A binder for this site on the Bacteroidota gamma-glutamylcyclotransferase AIG2-like domain-containing protein had to satisfy mixed chemistry: charged helices, hydrophobic patches and a loop whose backbone offers hydrogen bonds. Burying such polar groups is costly unless the binder replaces the water they lose.

Target: MVHLFSYGTLQKEQVQLETFGRLLEGEKDILTGYTMKMVEITDPEVLRKSNQKYHPILELSGDSSDEVEGMLFEVTEEEILRADEYEVDDYKRIETVFKSGKKGFIYVAK

Starting nanobody: EVQLVESGGGVVQPGGSLRLSCAASGFTISSYAMYWYRQAAGIERELIASIMIDGTLYYADSVKGRFTISRDNSENTMYLQMNSLRAEDTGLYYCVKRNRESLDTPDIDELHHWGQGTLVTVSS

Every structure and binding outcome here came from computation, not experiment. Numbering is sequential along each chain rather than by an antibody scheme, and residues belong to the nanobody unless marked as the target's. Each mutant was made from, and compared with, the best design so far, called the template.

## Mutant 1: R100Y

R100 in CDR3 hydrogen-bonded to the backbone of target E85. Tyrosine there was expected to reduce affinity greatly. No reliable pose emerged, so poor accommodation of the rigid ring is only a guess.

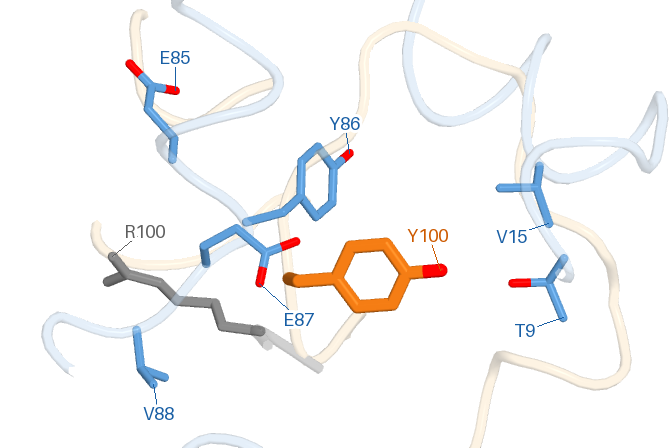
R100Y overlaid on the template's pose near target E85 and Y86, with the old side chain gray, the new one orange and target residues blue. Throughout, dashed lines are the polar contacts of just the one model drawn; the text goes by what most predictions agree on, which may be fewer bonds.

## Mutant 2: R98H/D107K/I108L

In CDR3, R98 formed a salt bridge with target E18 and lay against target Y86, D107 grazed target T9, and I108 contacted target T9 and K12. Predicted affinity hardly moved. The salt bridge and the target K12 contact disappeared, suggesting that neither was essential.

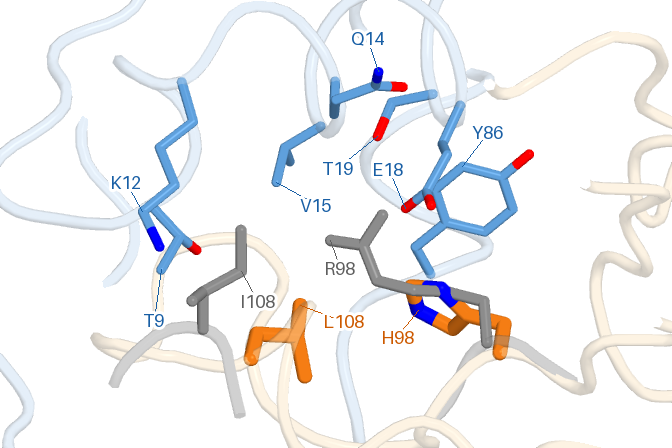
R98H and I108L with target T9, K12, E18 and Y86.

## Mutant 3: R100K

Lysine replaced the arginine that bonded to the backbone of target E85. Affinity was expected to stay about the same. K100 only brushed the target, so losing that bond probably did not explain the tyrosine result.

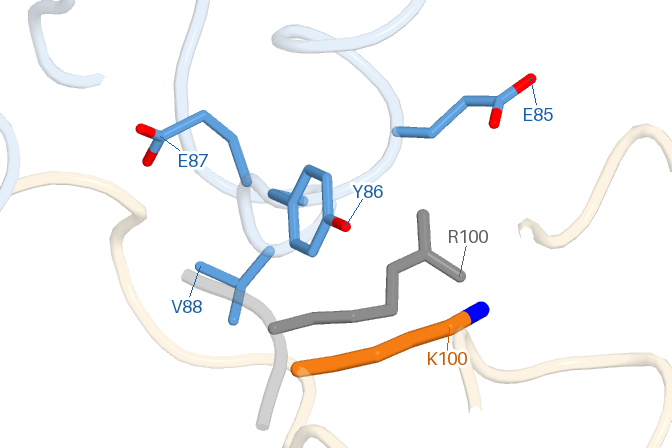
R100K beside target E85, Y86 and V88.

## Mutant 4: L103I/D104S/D107Y

L103 in CDR3 nestled among target L10, T19, A83 and Y86. D104 hydrogen-bonded to target S6 and the target backbone from Y7 to L10, while D107 skimmed target T9. The substitutions left predicted affinity essentially unchanged. I103 retained contact with target L10 and A83, while S104 lost the loop bonds and met target Y107. The contacts did not explain this tolerance.

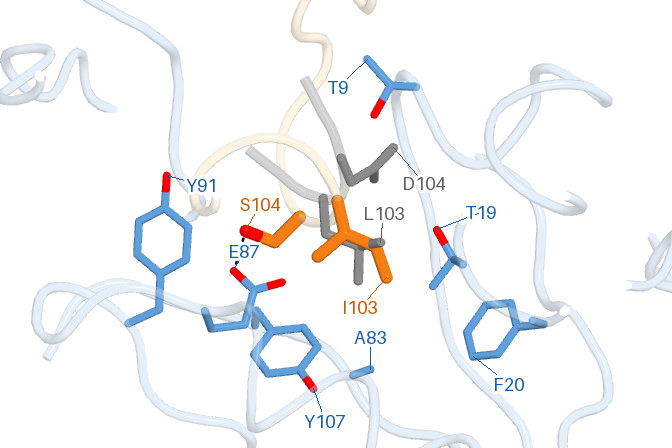
L103I and D104S with target T9, A83 and Y107.

## Mutant 5: M52L/L103R/D104S

M52 in CDR2 rested on target T19, R82 and Y86, and changed alongside the packed L103 and loop-binding D104. A large reduction in affinity was predicted, with no dependable pose. Since D104S had been tolerated once, a charge in the largely hydrophobic surroundings of position 103 was a plausible cause, though not isolated.

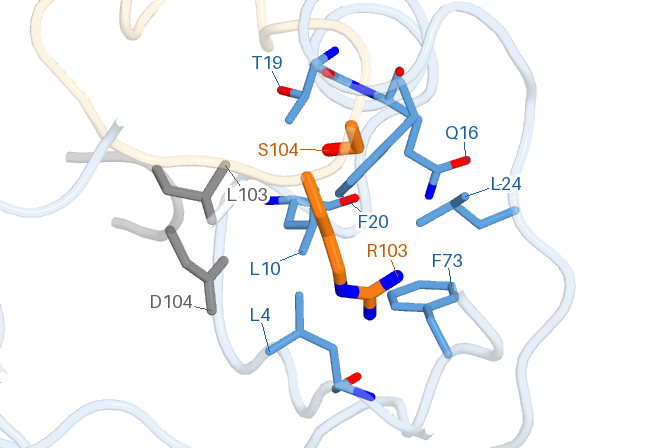
L103R and D104S overlaid on the template's pose near target L10, T19 and F20.

## Mutant 6: R98K

This substitution kept the positive charge that paired with target E18. No appreciable change in affinity was expected. K98 made only glancing contacts, again suggesting a dispensable salt bridge.

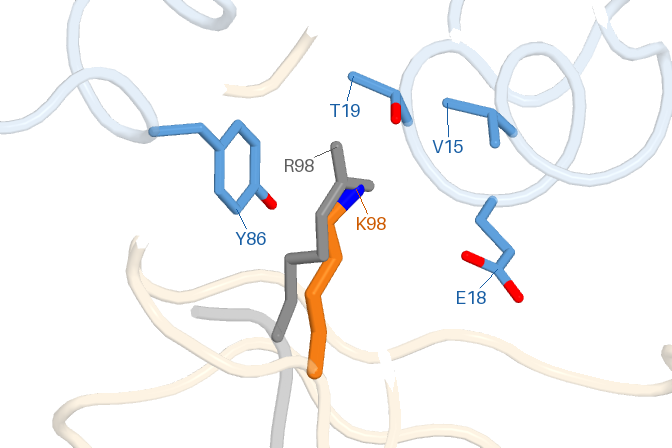
R98K with target V15, E18, T19 and Y86.

## Mutant 7: S50Y

The small S50 in CDR2 scarcely reached target L17 and E18. Tyrosine was expected to reduce affinity. It bonded to the backbone of target L17 and G21, but the nanobody's Y58 lost its contacts with target F20 and R82. The ring may have crowded a useful neighbor.

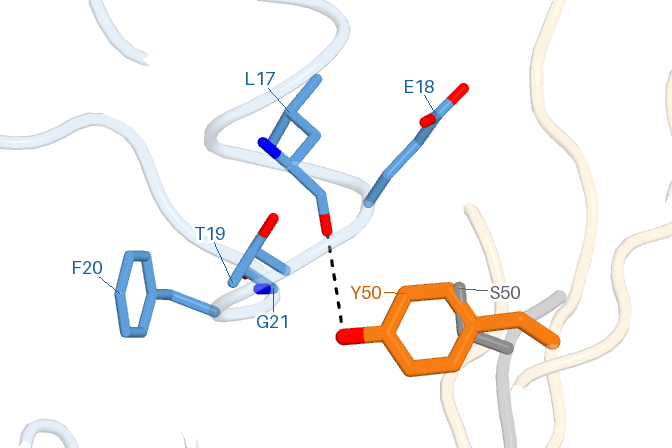
S50Y beside target L17, E18 and G21.

## Mutant 8: Y35R

Y35 in CDR1 leaned on target E18 and hydrogen-bonded to target Y86. Predicted affinity fell with arginine. R35 gained a salt bridge to target E18, but the nanobody's Y37, M52 and Y58 each lost a contact, perhaps outweighing the charge pairing.

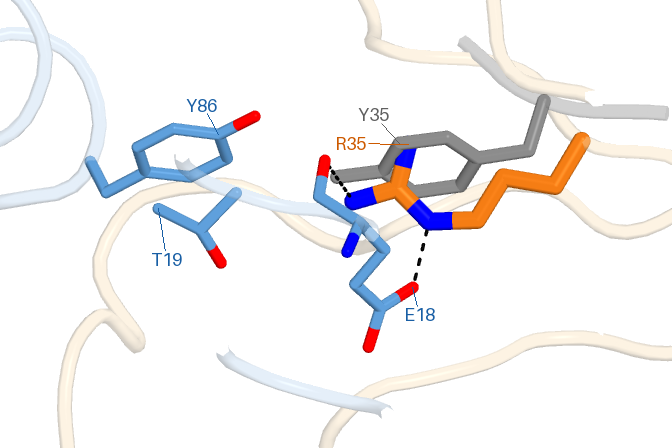
Y35R with target E18, T19 and Y86.

## Mutant 9: M52Q/D104Y/H113N

M52 lay against the target's helices and D104 held its loop, whereas H113 in CDR3 had no steady partner. The combination was expected to reduce affinity sharply. No trustworthy pose resulted; tyrosine may have been too bulky at 104, but its effect could not be separated.

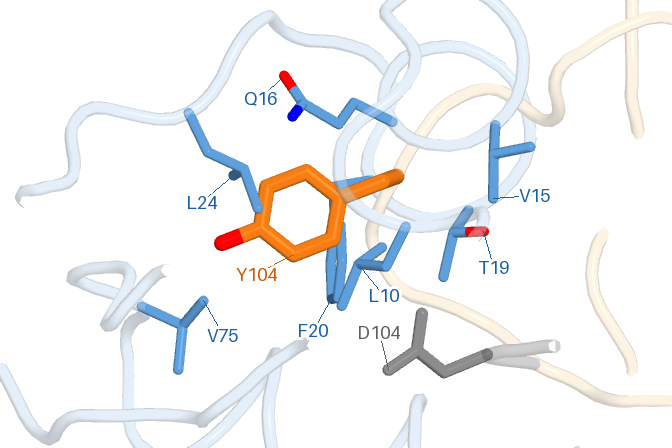
D104Y overlaid on the template's pose near target L10, V15 and T19.

## Mutant 10: Y35R/Y58L/P106A

Y35 touched target E18 and Y86, Y58 in CDR2 engaged target F20, G21 and R82, and P106 in CDR3 sat on target M38 and P56. Modelled affinity dropped, and the pose was uncertain. Y35R, already unfavorable alone, may have contributed.

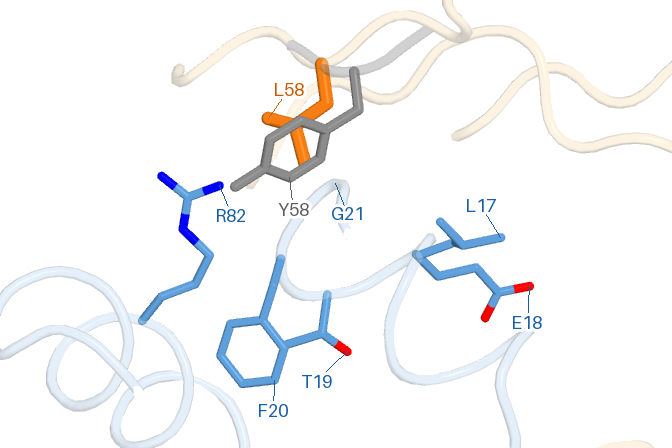
Y58L near target F20, G21 and R82.

## Mutant 11: T105S

T105 in CDR3 bonded through its backbone to target T9 and pressed against target T9 and P56. Serine was expected to enhance affinity, and this mutant became the template. S105 kept the backbone bonds but lost the packing. Removing the methyl group may have eased the loop's fit, although the contacts showed no clear gain.

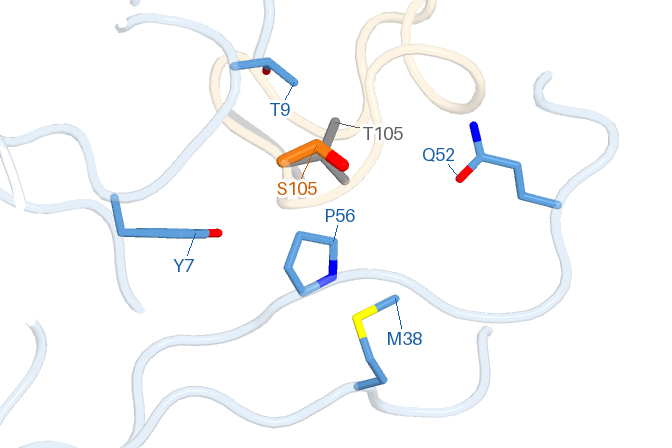
T105S with target T9, M38 and P56.

## Mutant 12: Y35K/M52Y/D104I

In the new template, Y35 contacted target E18, M52 met target T19 and Y86, and D104 still bonded to the target loop. Predicted affinity fell steeply, without a credible pose. Isoleucine's side chain cannot form aspartate's hydrogen bonds, one possible cause among several.

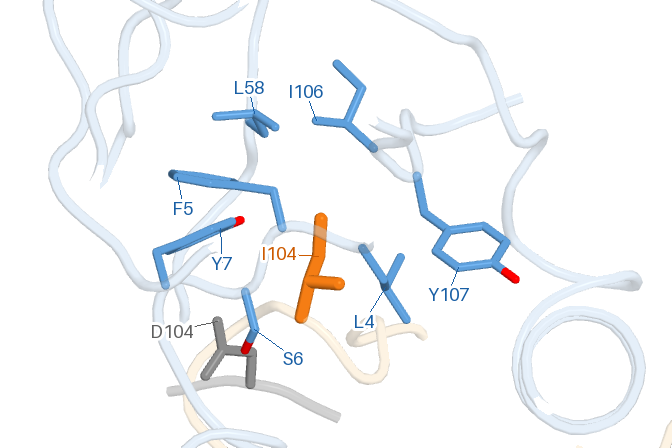
D104I near target S6, Y7 and Y107.

## Mutant 13: R100K

R100, still bonded to the backbone of target E85, became lysine with S105 now present. Expected affinity was about level. K100 merely grazed target D43 and V88, consistent with a position that accepted either flexible cation.

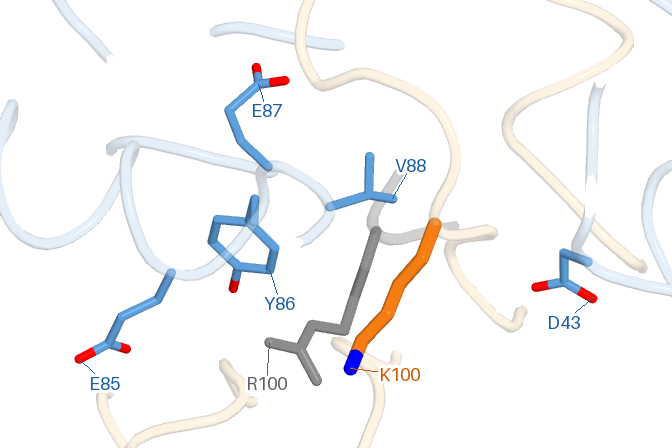
R100K with target D43, E85 and V88.

## Mutant 14: M52Q/D54N/D107E

M52 touched target T19 and Y86, and D107 brushed target T9. D54 in CDR2 paired with target R82 but sat near the like-charged target E85. Together the substitutions were expected to enhance affinity, and all entered the template. Q52 hydrogen-bonded to target Y86 and the backbone of target E18, while N54 gave up the salt bridge and rested on target E85. New polar bonds and relief of repulsion probably helped, though neither was tested alone.

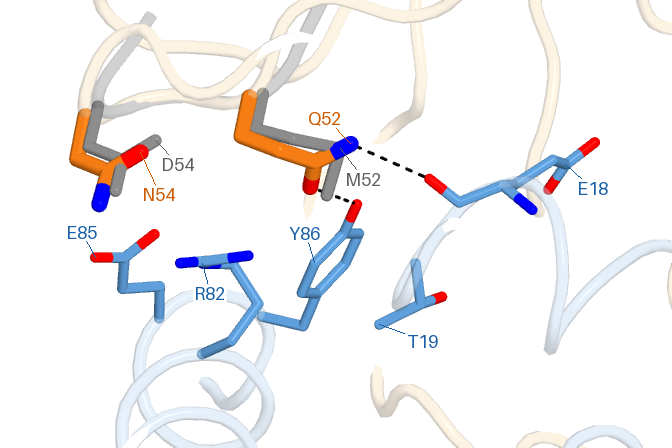
M52Q and D54N with target E18, R82, E85 and Y86.

## Mutant 15: R98M/S102D/D104I

Within CDR3, R98 lay on target Y86, S102 bonded to target E87, and D104 gripped the target loop. This mutant was expected to reduce affinity substantially. The pose shifted, with M98 still on target Y86, D102 near the like-charged target E87, and I104 bonding to the loop only through its backbone. Repulsion and the missing carboxylate at 104 were both plausible costs.

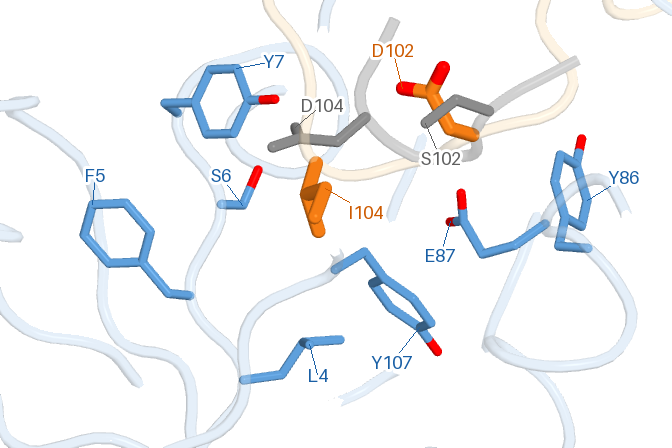
D104I and S102D with target S6, Y7 and E87.

## Mutant 16: E107D

E107 made only slight contact with target T9. Restoring aspartate was expected to enhance affinity, and the substitution was carried forward. D107 remained just as peripheral, so its own contacts offered no explanation. Elsewhere, V2, G26 and I53 gained contacts with target K49, R48 and E85, respectively, hinting at an indirect effect. The result also pointed to M52Q/D54N as the useful part of mutant 14.

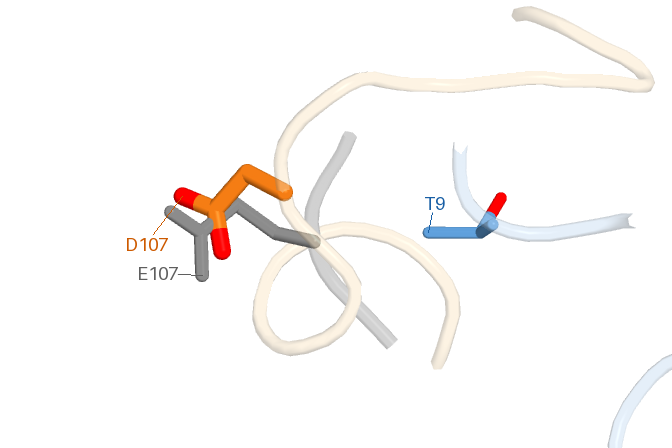
E107D beside target T9.

## Mutant 17: G26A/N54Y/D104S

G26 in CDR1 bonded through its backbone to target R48, N54 lightly touched target R82 and E85, and D104 kept its loop network. A severe loss of affinity was predicted. With no reliable pose, and D104S tolerated in another combination, the cause remained unresolved.

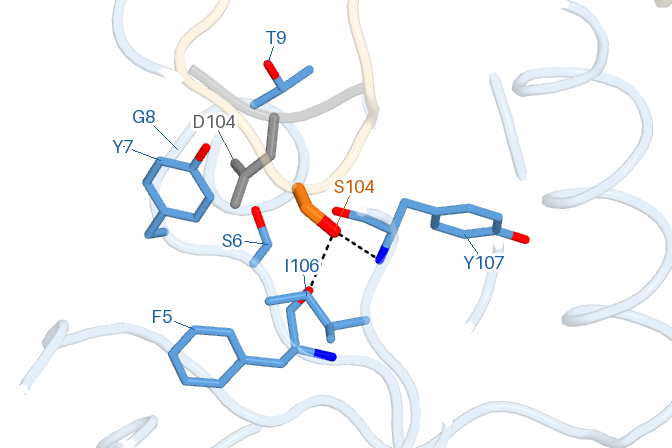
D104S near target S6, Y7, G8 and T9.

## Mutant 18: K97E/E101W/D107T

In CDR3, K97 bonded to the backbone of target K49, E101 engaged target I41, V46, Q52 and H55, and D107 skimmed target T9. These substitutions were expected to reduce affinity greatly. Yet E97 formed a salt bridge with target K49, W101 lay against target I41, V46, H55 and V88, and T107 stayed peripheral. Lost bonds from the nanobody's S50 and N99 may have mattered, but the contacts did not account for so large a drop.

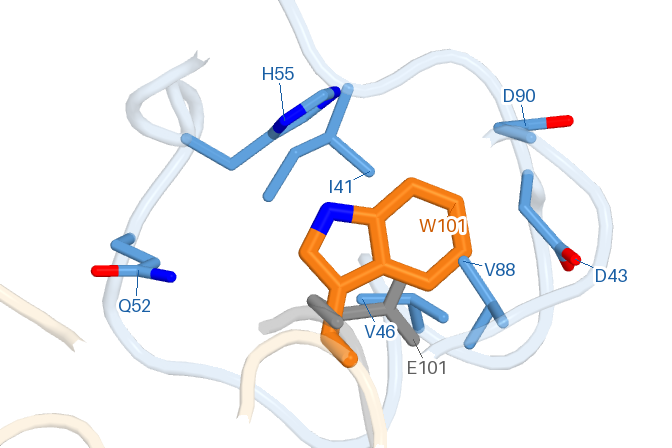
E101W with target I41, V46, H55 and V88.

## The resulting design

Mutant 16 was the best overall. It differed from the start by M52Q/D54N/T105S, had a confidently modelled interface, and was expected to bind far more strongly.

Final nanobody: EVQLVESGGGVVQPGGSLRLSCAASGFTISSYAMYWYRQAAGIERELIASIQINGTLYYADSVKGRFTISRDNSENTMYLQMNSLRAEDTGLYYCVKRNRESLDSPDIDELHHWGQGTLVTVSS

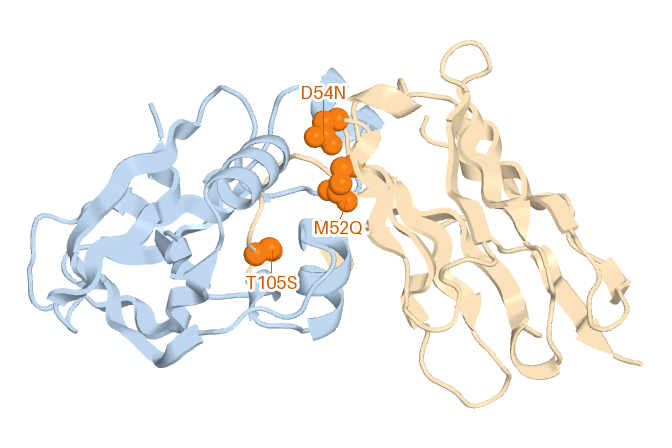
The final complex, with the target pale blue, the nanobody pale orange and the M52Q/D54N/T105S side chains as orange spheres.

## What the predictions favor

The predictions favored a CDR3 fitted along the target loop from S6 to L10: aspartate at 104 for hydrogen bonds, serine at 105 with its backbone paired to target T9, and an aliphatic residue at 103 against target A83. Replacing D104 accompanied large predicted losses in all but one mutant, although it was never changed alone.

Against the target's helices around E18, R82, E85 and Y86, the preferred design had tyrosines at 35 and 58, a small residue at 50, and neutral amides at 52 and 54. Position 107 favored aspartate over glutamate despite little contact, while 98 and 100 tolerated lysine.

The predictions argued against tyrosine at 50 or 100 and arginine at 35. More tentatively, from combined substitutions, they disfavored a charge at 103, a bulky or hydrophobic residue at 104, and acids near target E85 or E87. An added salt bridge was no assurance of better predicted affinity, especially when neighboring contacts were lost.